The target is phosphopantetheine adenylyltransferase from Chloroflexus aurantiacus.

Target sequence: MRIAIYPGSFDPVTYAHLDIARRATRIFDRVIMAVFDRPQKRLLFSTAERLQLLQAVTADLVNVEATSYEMLTVEFARQVGACAIVRGLRAGSDFEAEFQMAQVNQTIDPNIEVVVLMAGRQFAHISSTAVREMASLGRDPVEFTPPVVVAALREKFAQRG

Starting nanobody, numbered sequentially along the chain rather than by an antibody scheme: EVQLVESGGGLVQAGGFLRLSCELRGSTDFSGKYAWFRQAPGKEREFVAGMNIGTGYNEFVKGRFTISRDNAKSTVYLQMSSLKPEDTAIYFCARLGPIRRASGSPFNDYWGRGTQVTVSS

Folding the sequences together gives this model.
Amino acid sequence: MRIAIYPGSFDPVTYAHLDIARRATRIFDRVIMAVFDRPQKRLLFSTAERLQLLQAVTADLVNVEATSYEMLTVEFARQVGACAIVRGLRAGSDFEAEFQMAQVNQTIDPNIEVVVLMAGRQFAHISSTAVREMASLGRDPVEFTPPVVVAALREKFAQRG
Amino acid sequence: EVQLVESGGGLVQAGGFLRLSCELRGSTDFSGKYAWFRQAPGKEREFVAGMNIGTGYNEFVKGRFTISRDNAKSTVYLQMSSLKPEDTAIYFCARLGPIRRASGSPFNDYWGRGTQVTVSS
């Protein structure tokens, strides 16, 4: 059985993330979307909220699971018996960061492969940053993320209001 | 005490069909994610089909297999049609559980013992 993790902030999850997760299931038998619990960035949603949204939007992807972790990504991969870390790549500007992270991960554990999937053309413009910005300006990002996430964004910015 | 019991395997000619069954025993809770995996000789176990709210299929089935469930019987089915010799494998039913953070097993899965499917040319 080949298991991959797909780590990220998912703040919030988007159709671009879901596309990558679904395509990863063509390569791997199980895919774990893994929310990092201690990100360096300021985030809109708590870890619990991000995990809940992931669970909701992946409920129909039977071999995709969602969880959180707070250790080195390669250590988490080892803990769950994963053979690979999956990442998405939207543009060439993302390549250097993904390449350097892959080199760090391979230094820590050379038995864990990093597999990069290129964003599909229809998803290349979709990012969590764009989703958060649209919602903060009062426009529901319905083209960018599933309805349950749109509702969560609306609620989040109403509370800040 | 939770058990998954597969049945319906056997020998079939290429182009034929089989219906595999997977019955949950030892629990009244039939909720959760159920899946079929297969393992051919000398190969790793691979995902075939699964269901929860929706359904998912590996590409190698190409619409030949259909997963379904009967909640009254606590049973998951795999309807297999247009069978090929390459489909020859042991087919395992699984209830896929959440990831565990404790030491030991990383997954809280339940697996059946498997049922043999043999497709002759």

Nothing here has been measured: all structures and all effects on binding are computed predictions.

The first variant puts tyrosine in place of the binder's Lys33, arginine in place of Gly50, isoleucine in place of Asn52 and lysine in place of Phe107. The calculation strongly disfavors it. In the starting design, Lys33 (CDR1) and Asn52 (CDR2) hydrogen-bond to the target backbone at Val64 and Ala59, respectively. Gly50 grazes target Val62, and Phe107 (CDR3) rests on target Ile3, Arg30 and Ile32. Isoleucine has no side-chain group for hydrogen bonding, and lysine is a poor substitute for an aromatic ring. The variant has no reliable pose, however, and no one swap can be blamed.

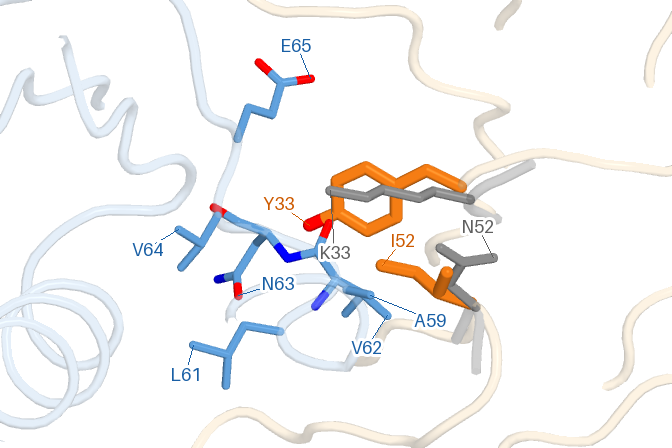
Tyrosine in place of Lys33 and isoleucine in place of Asn52, overlaid on the earlier pose near target Ala59, Val62 and Val64, with old side chains gray, new ones orange and target residues blue. In every panel, a dashed line is a polar contact in that particular model; the discussion ignores those that don't recur across predictions.

Valine in place of Gly56, in CDR2 of the starting design, is favored. Glycine only brushes target Val62, whereas valine sits against both Leu61 and Val62. A small branched side chain probably helps by covering nonpolar surface on this target loop. This becomes the best design so far.

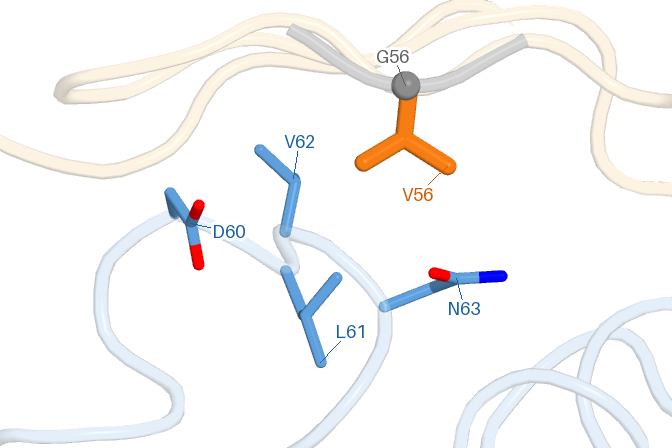
Valine in place of Gly56, beside target Leu61 and Val62.

The next variant has threonine in place of Ile53 and arginine in place of Gly54 in CDR2, with glutamine in place of Gly97 and lysine in place of Pro106 in CDR3. The calculation favors it, and all four swaps are kept. Ile53 hardly reaches target Ala59, but Thr53 hydrogen-bonds to target Asp60, and Arg54 lies against the same aspartate. A hydroxyl and a positive charge plausibly suit that acidic residue. Gln97 stays as marginal as the glycine, and Lys106 trades proline's packing on target Val80 for a light touch on Gln79. Elsewhere, binder Lys33 gains contact with target Ala59, and binder Arg101 gains a salt bridge to target Asp37 and a hydrogen bond to Ser68. The credit belongs to the set as a whole.

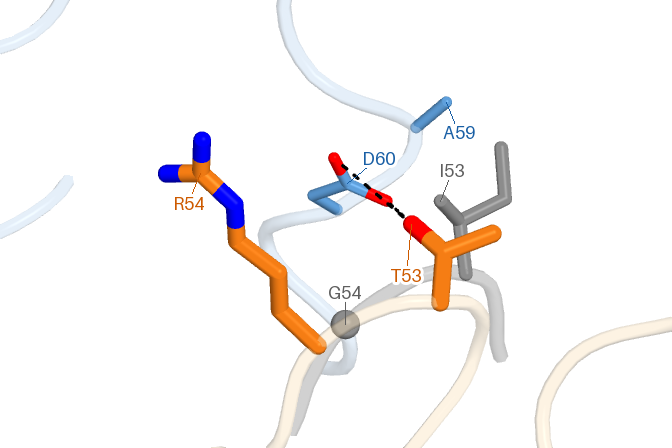
Threonine in place of Ile53 and arginine in place of Gly54, near target Ala59 and Asp60.

Valine in place of Asp109, in CDR3, is strongly disfavored against this new best design. The aspartate forms a salt bridge with target Arg30, which also touches binder Leu96 and Phe107. Valine cannot pair with that charge, and the model no longer places the binder with confidence.

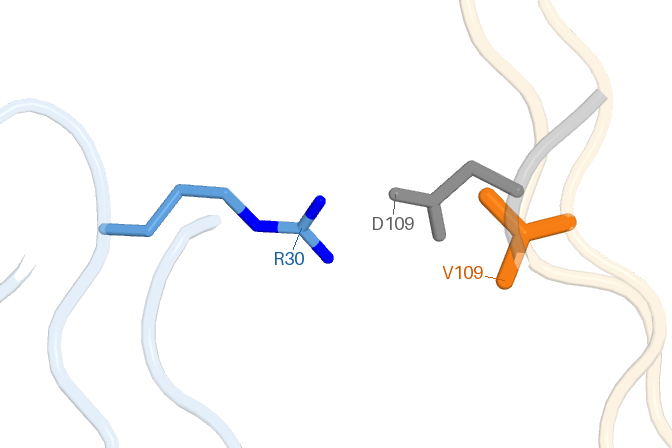
Valine in place of Asp109, overlaid on the earlier pose beside target Arg30.

With glycine in place of Asp109, the design is also strongly disfavored. Again no dependable pose emerges. Since glycine adds no bulk, loss of the carboxylate that pairs with target Arg30 explains both results better than crowding does.

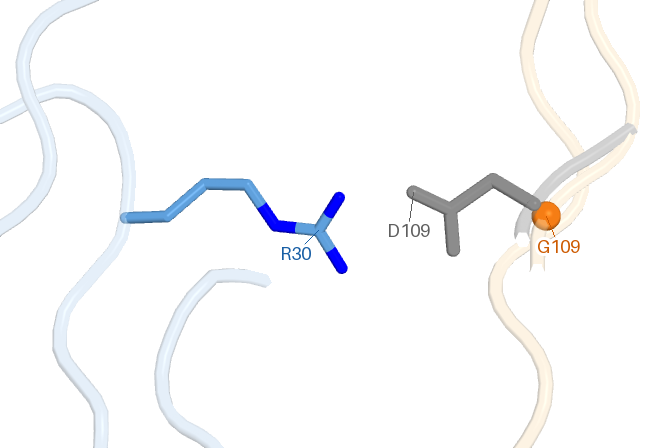
Glycine in place of Asp109, overlaid on the earlier pose beside target Arg30.

Histidine in place of Asn52, in CDR2, is disfavored. Both residues hydrogen-bond to the backbone of target Ala59, so the direct contact does not explain the result. The differences appear in CDR3, where the backbone of Ile99 gains a hydrogen bond to target Glu65 and that of Gly104 loses one to target Gln79. The larger ring may shift how the binder sits.

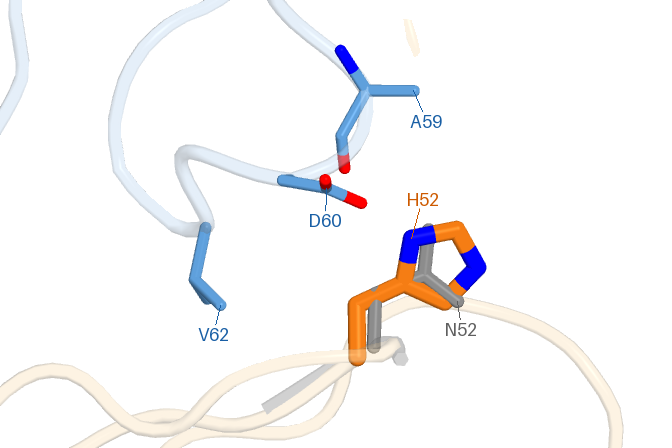
Histidine in place of Asn52, near target Ala59, Asp60 and Val62.

Putting phenylalanine in place of Ile99, in CDR3, gives a variant that the calculation strongly disfavors. Isoleucine nestles against target Ile32, Glu65 and Thr67. Phenylalanine keeps these partners, reaches target Val80 and adds a backbone hydrogen bond to Glu65, while binder Arg101 and Ser105 also find new contacts. Yet Arg101 loses its salt bridge to target Asp37, binder Lys33 leaves target Ala59, and framework Arg45 loses a backbone hydrogen bond with target Met1. Such scattered losses suggest that fitting the ring displaces the binder, at a cost that the local gains do not repay.

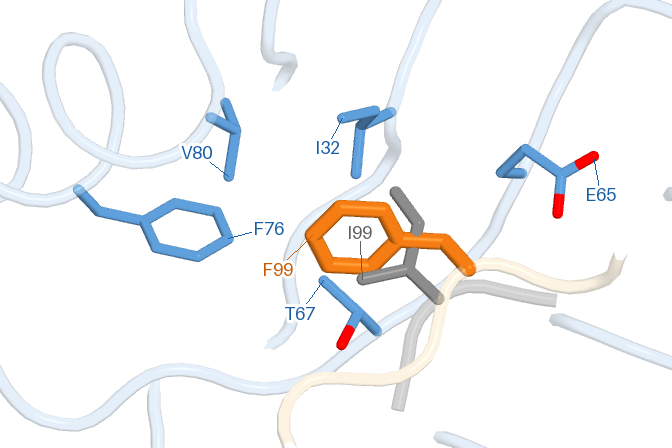
Phenylalanine in place of Ile99, among target Ile32, Glu65, Thr67, Phe76 and Val80.

Another variant combines arginine in place of Gly50, glutamate in place of Arg54, phenylalanine in place of Val56 and leucine in place of Arg101. It is strongly disfavored. Its pose is uncertain, so only the old contacts offer clues. Leucine cannot reproduce Arg101's salt bridges with target Asp37 and Glu70, glutamate would bring a like charge to target Asp60, and the larger residues at 50 and 56 could crowd target Val62. Any of these may contribute.

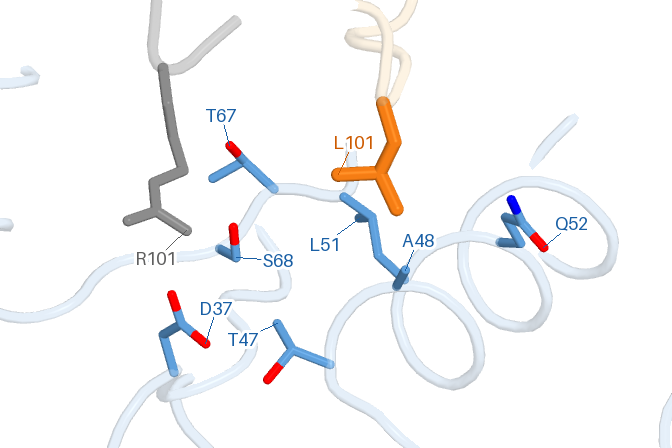
Leucine in place of Arg101, overlaid on the earlier pose near target Asp37, Thr67 and Ser68.

Isoleucine in place of Tyr34, histidine in place of both Arg54 and Arg101, and leucine in place of Ser105 are together strongly disfavored. The model cannot settle on a binding arrangement. In the best design so far, Tyr34 and Ser105 only skim the target, while both arginines meet its acidic residues. Histidine is shorter and mostly neutral, so weaker charge pairing is a plausible cause, though this variant does not isolate it.

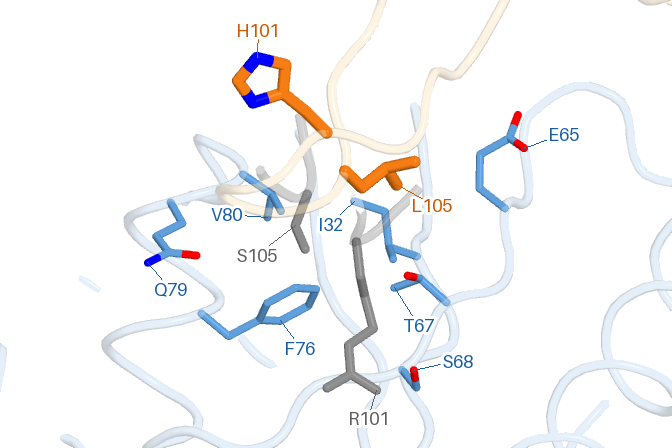
Leucine in place of Ser105 and histidine in place of Arg101, with target Ser68, Phe76, Gln79 and Val80.

Next come methionine in place of Ala35, isoleucine in place of Asn52, glutamate in place of Arg54 and tyrosine in place of Leu96. The calculation strongly disfavors the combination and gives no trustworthy pose. Before the swaps, Ala35 lies just within reach of target Val62, and Leu96 contacts target Arg30 and Val62, so larger side chains may not fit. The variant also removes the amide that bonds to target Ala59 and puts a negative charge by Asp60. These effects cannot be separated.

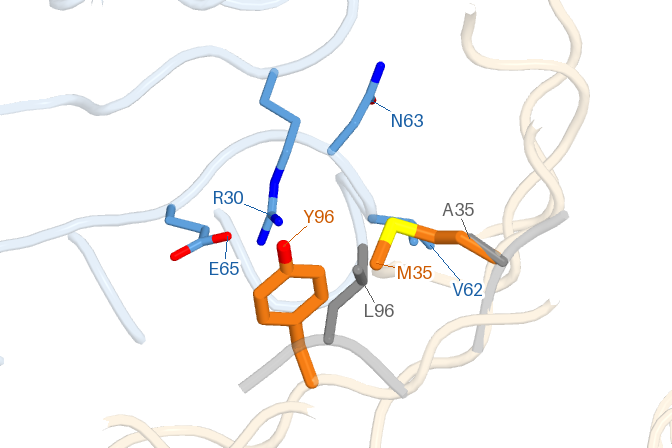
Tyrosine in place of Leu96 and methionine in place of Ala35, overlaid on the earlier pose near target Arg30 and Val62.

Lysine in place of Asp109 is strongly disfavored. It would set a positive charge opposite target Arg30, where aspartate makes a salt bridge, and the binder's placement becomes unreliable. Nonpolar, minimal and basic replacements all fare badly here, which points to a need for the negative charge.

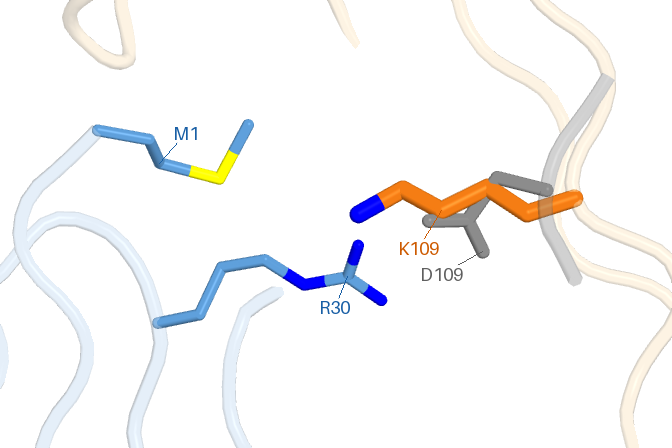
Lysine in place of Asp109, overlaid on the earlier pose near target Met1 and Arg30.

A variant with proline in place of Lys33, serine in place of both Val56 and Gly104, and lysine in place of Phe107 is strongly disfavored. No convincing complex is predicted. Proline cannot mimic lysine's hydrogen bonds to the target backbone at Leu61 and Val64. Ser56 offers less nonpolar surface to target Val62, and Lys107 would bring charge to target Ile3, Arg30 and Ile32. Ser104 might disturb the backbone bond that glycine makes to target Gln79. Which swap matters most is unresolved.

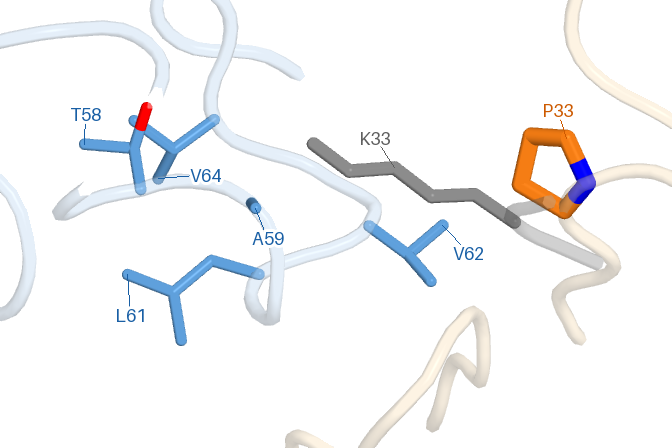
Proline in place of Lys33, with target Ala59, Leu61, Val62 and Val64.

Arginine in place of Ser105, in CDR3, is disfavored by the calculation. Serine makes only glancing contact with target Phe76, Gln79 and Val80. Arginine does much more, forming a salt bridge with target Glu70, hydrogen-bonding to Gln79 and the Ser68 backbone, and lying against Met71, Phe76 and Gln79. Binder Ile99 also gains a backbone bond to target Glu65. However, binder Arg101 loses its packing on target Ser68, and binder Gly104 loses its bond to target Gln79. The new arginine may compete for a surface that its neighbors already use.

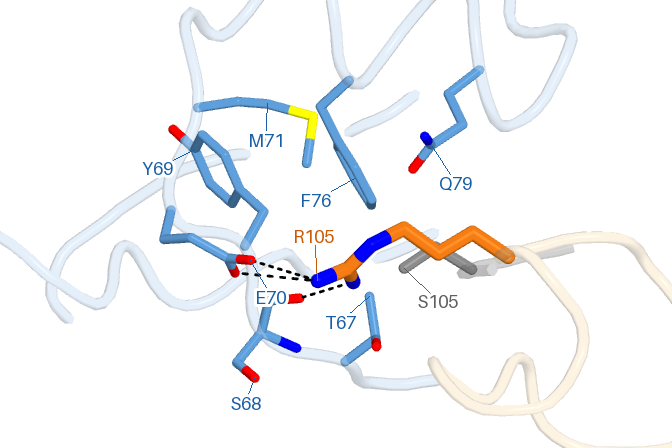
Arginine in place of Ser105, among target Ser68, Glu70, Met71, Phe76 and Gln79.

With aspartate in place of Arg101, the variant is disfavored. Arginine bridges to target Asp37 and Glu70 and hydrogen-bonds to Ser68, whereas aspartate merely grazes target Thr67. Binder Leu96 also loses contact with target Arg30. A short, negative side chain seems to have neither the reach nor the charge for this acidic patch.

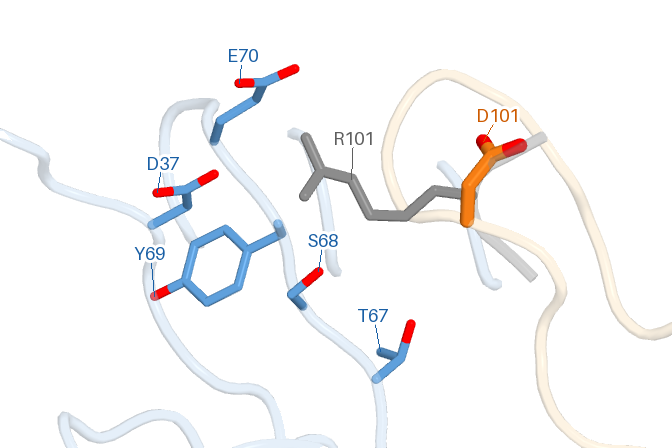
Aspartate in place of Arg101, with target Asp37, Thr67, Ser68 and Glu70.

Tyrosine in place of Arg54, in CDR2, is disfavored as well. Either side chain rests against target Asp60, so the contacts alone do not account for the difference. Arginine's positive charge may attract the aspartate even without a direct salt bridge.

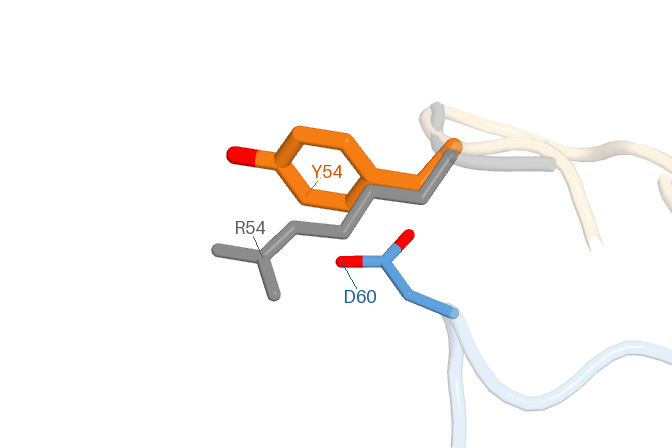
Tyrosine in place of Arg54, beside target Asp60.

Glycine in place of Ser105 is favored by the calculation and is kept. Like serine, it makes only faint contacts, now with target Ile32, Phe76 and Val80. Over in CDR2, Thr53 gains a backbone hydrogen bond to target Asp60. The local contacts explain little, but with arginine disfavored here too, a small, flexible residue may let CDR3 settle more comfortably.

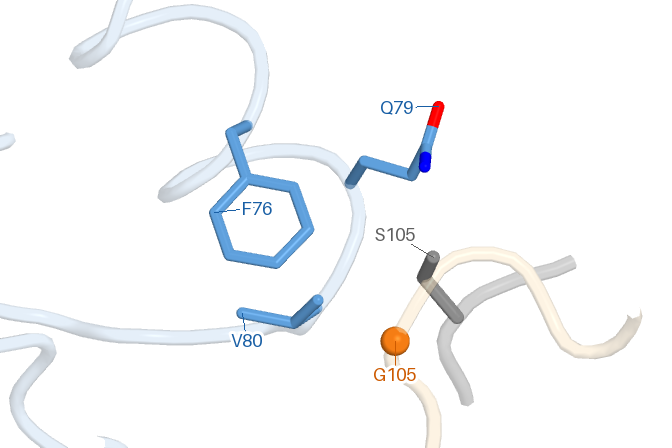
Glycine in place of Ser105, near target Phe76, Gln79 and Val80.

That variant is the best overall, and the calculation strongly favors it over the starting design. It carries Thr53, Arg54, Val56, Gln97, Gly105 and Lys106, and its interface is predicted with confidence.

Final design: EVQLVESGGGLVQAGGFLRLSCELRGSTDFSGKYAWFRQAPGKEREFVAGMNTRTVYNEFVKGRFTISRDNAKSTVYLQMSSLKPEDTAIYFCARLQPIRRASGGKFNDYWGRGTQVTVSS

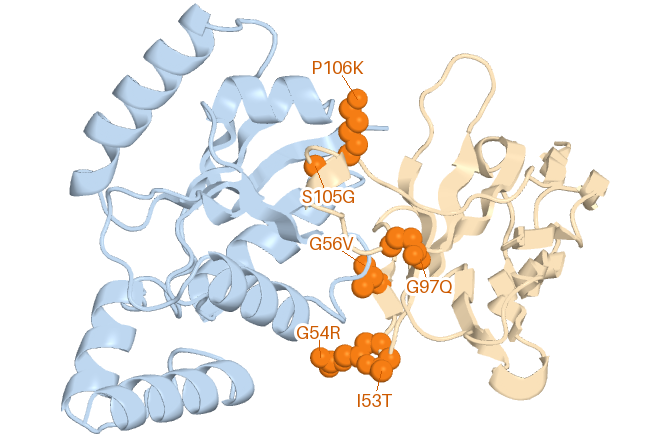
The whole final complex, with the target pale blue, the binder pale orange and the side chains that differ from the start as orange spheres.

The predictions favor a binder that matches this target's charges. That means aspartate at binder position 109 for target Arg30, arginine at 101 for target Asp37 and Glu70, and arginine at 54 beside target Asp60. Thr53 also bonds to that aspartate, though its contribution is never tested alone.

For packing, they favor moderately sized nonpolar residues: valine at 56 against target Val62, and isoleucine at 99 against target Ile32, Glu65 and Thr67. Glycine is preferred at 105. The best design also retains Leu96 and Phe107 around target Arg30, Lys33 and Asn52 as hydrogen-bond donors to the target backbone, and Gly104 at target Gln79. Of these, only Asn52 is swapped on its own. Framework residues Phe37, Glu44, Phe47 and Trp111, never varied, meet the target around Met1 and Asp29.

The predictions argue against removing or reversing the matched charges, above all at binder position 109, and against bulky replacements at 52, 99 and 105, where new contacts come with the loss of existing ones elsewhere in the interface.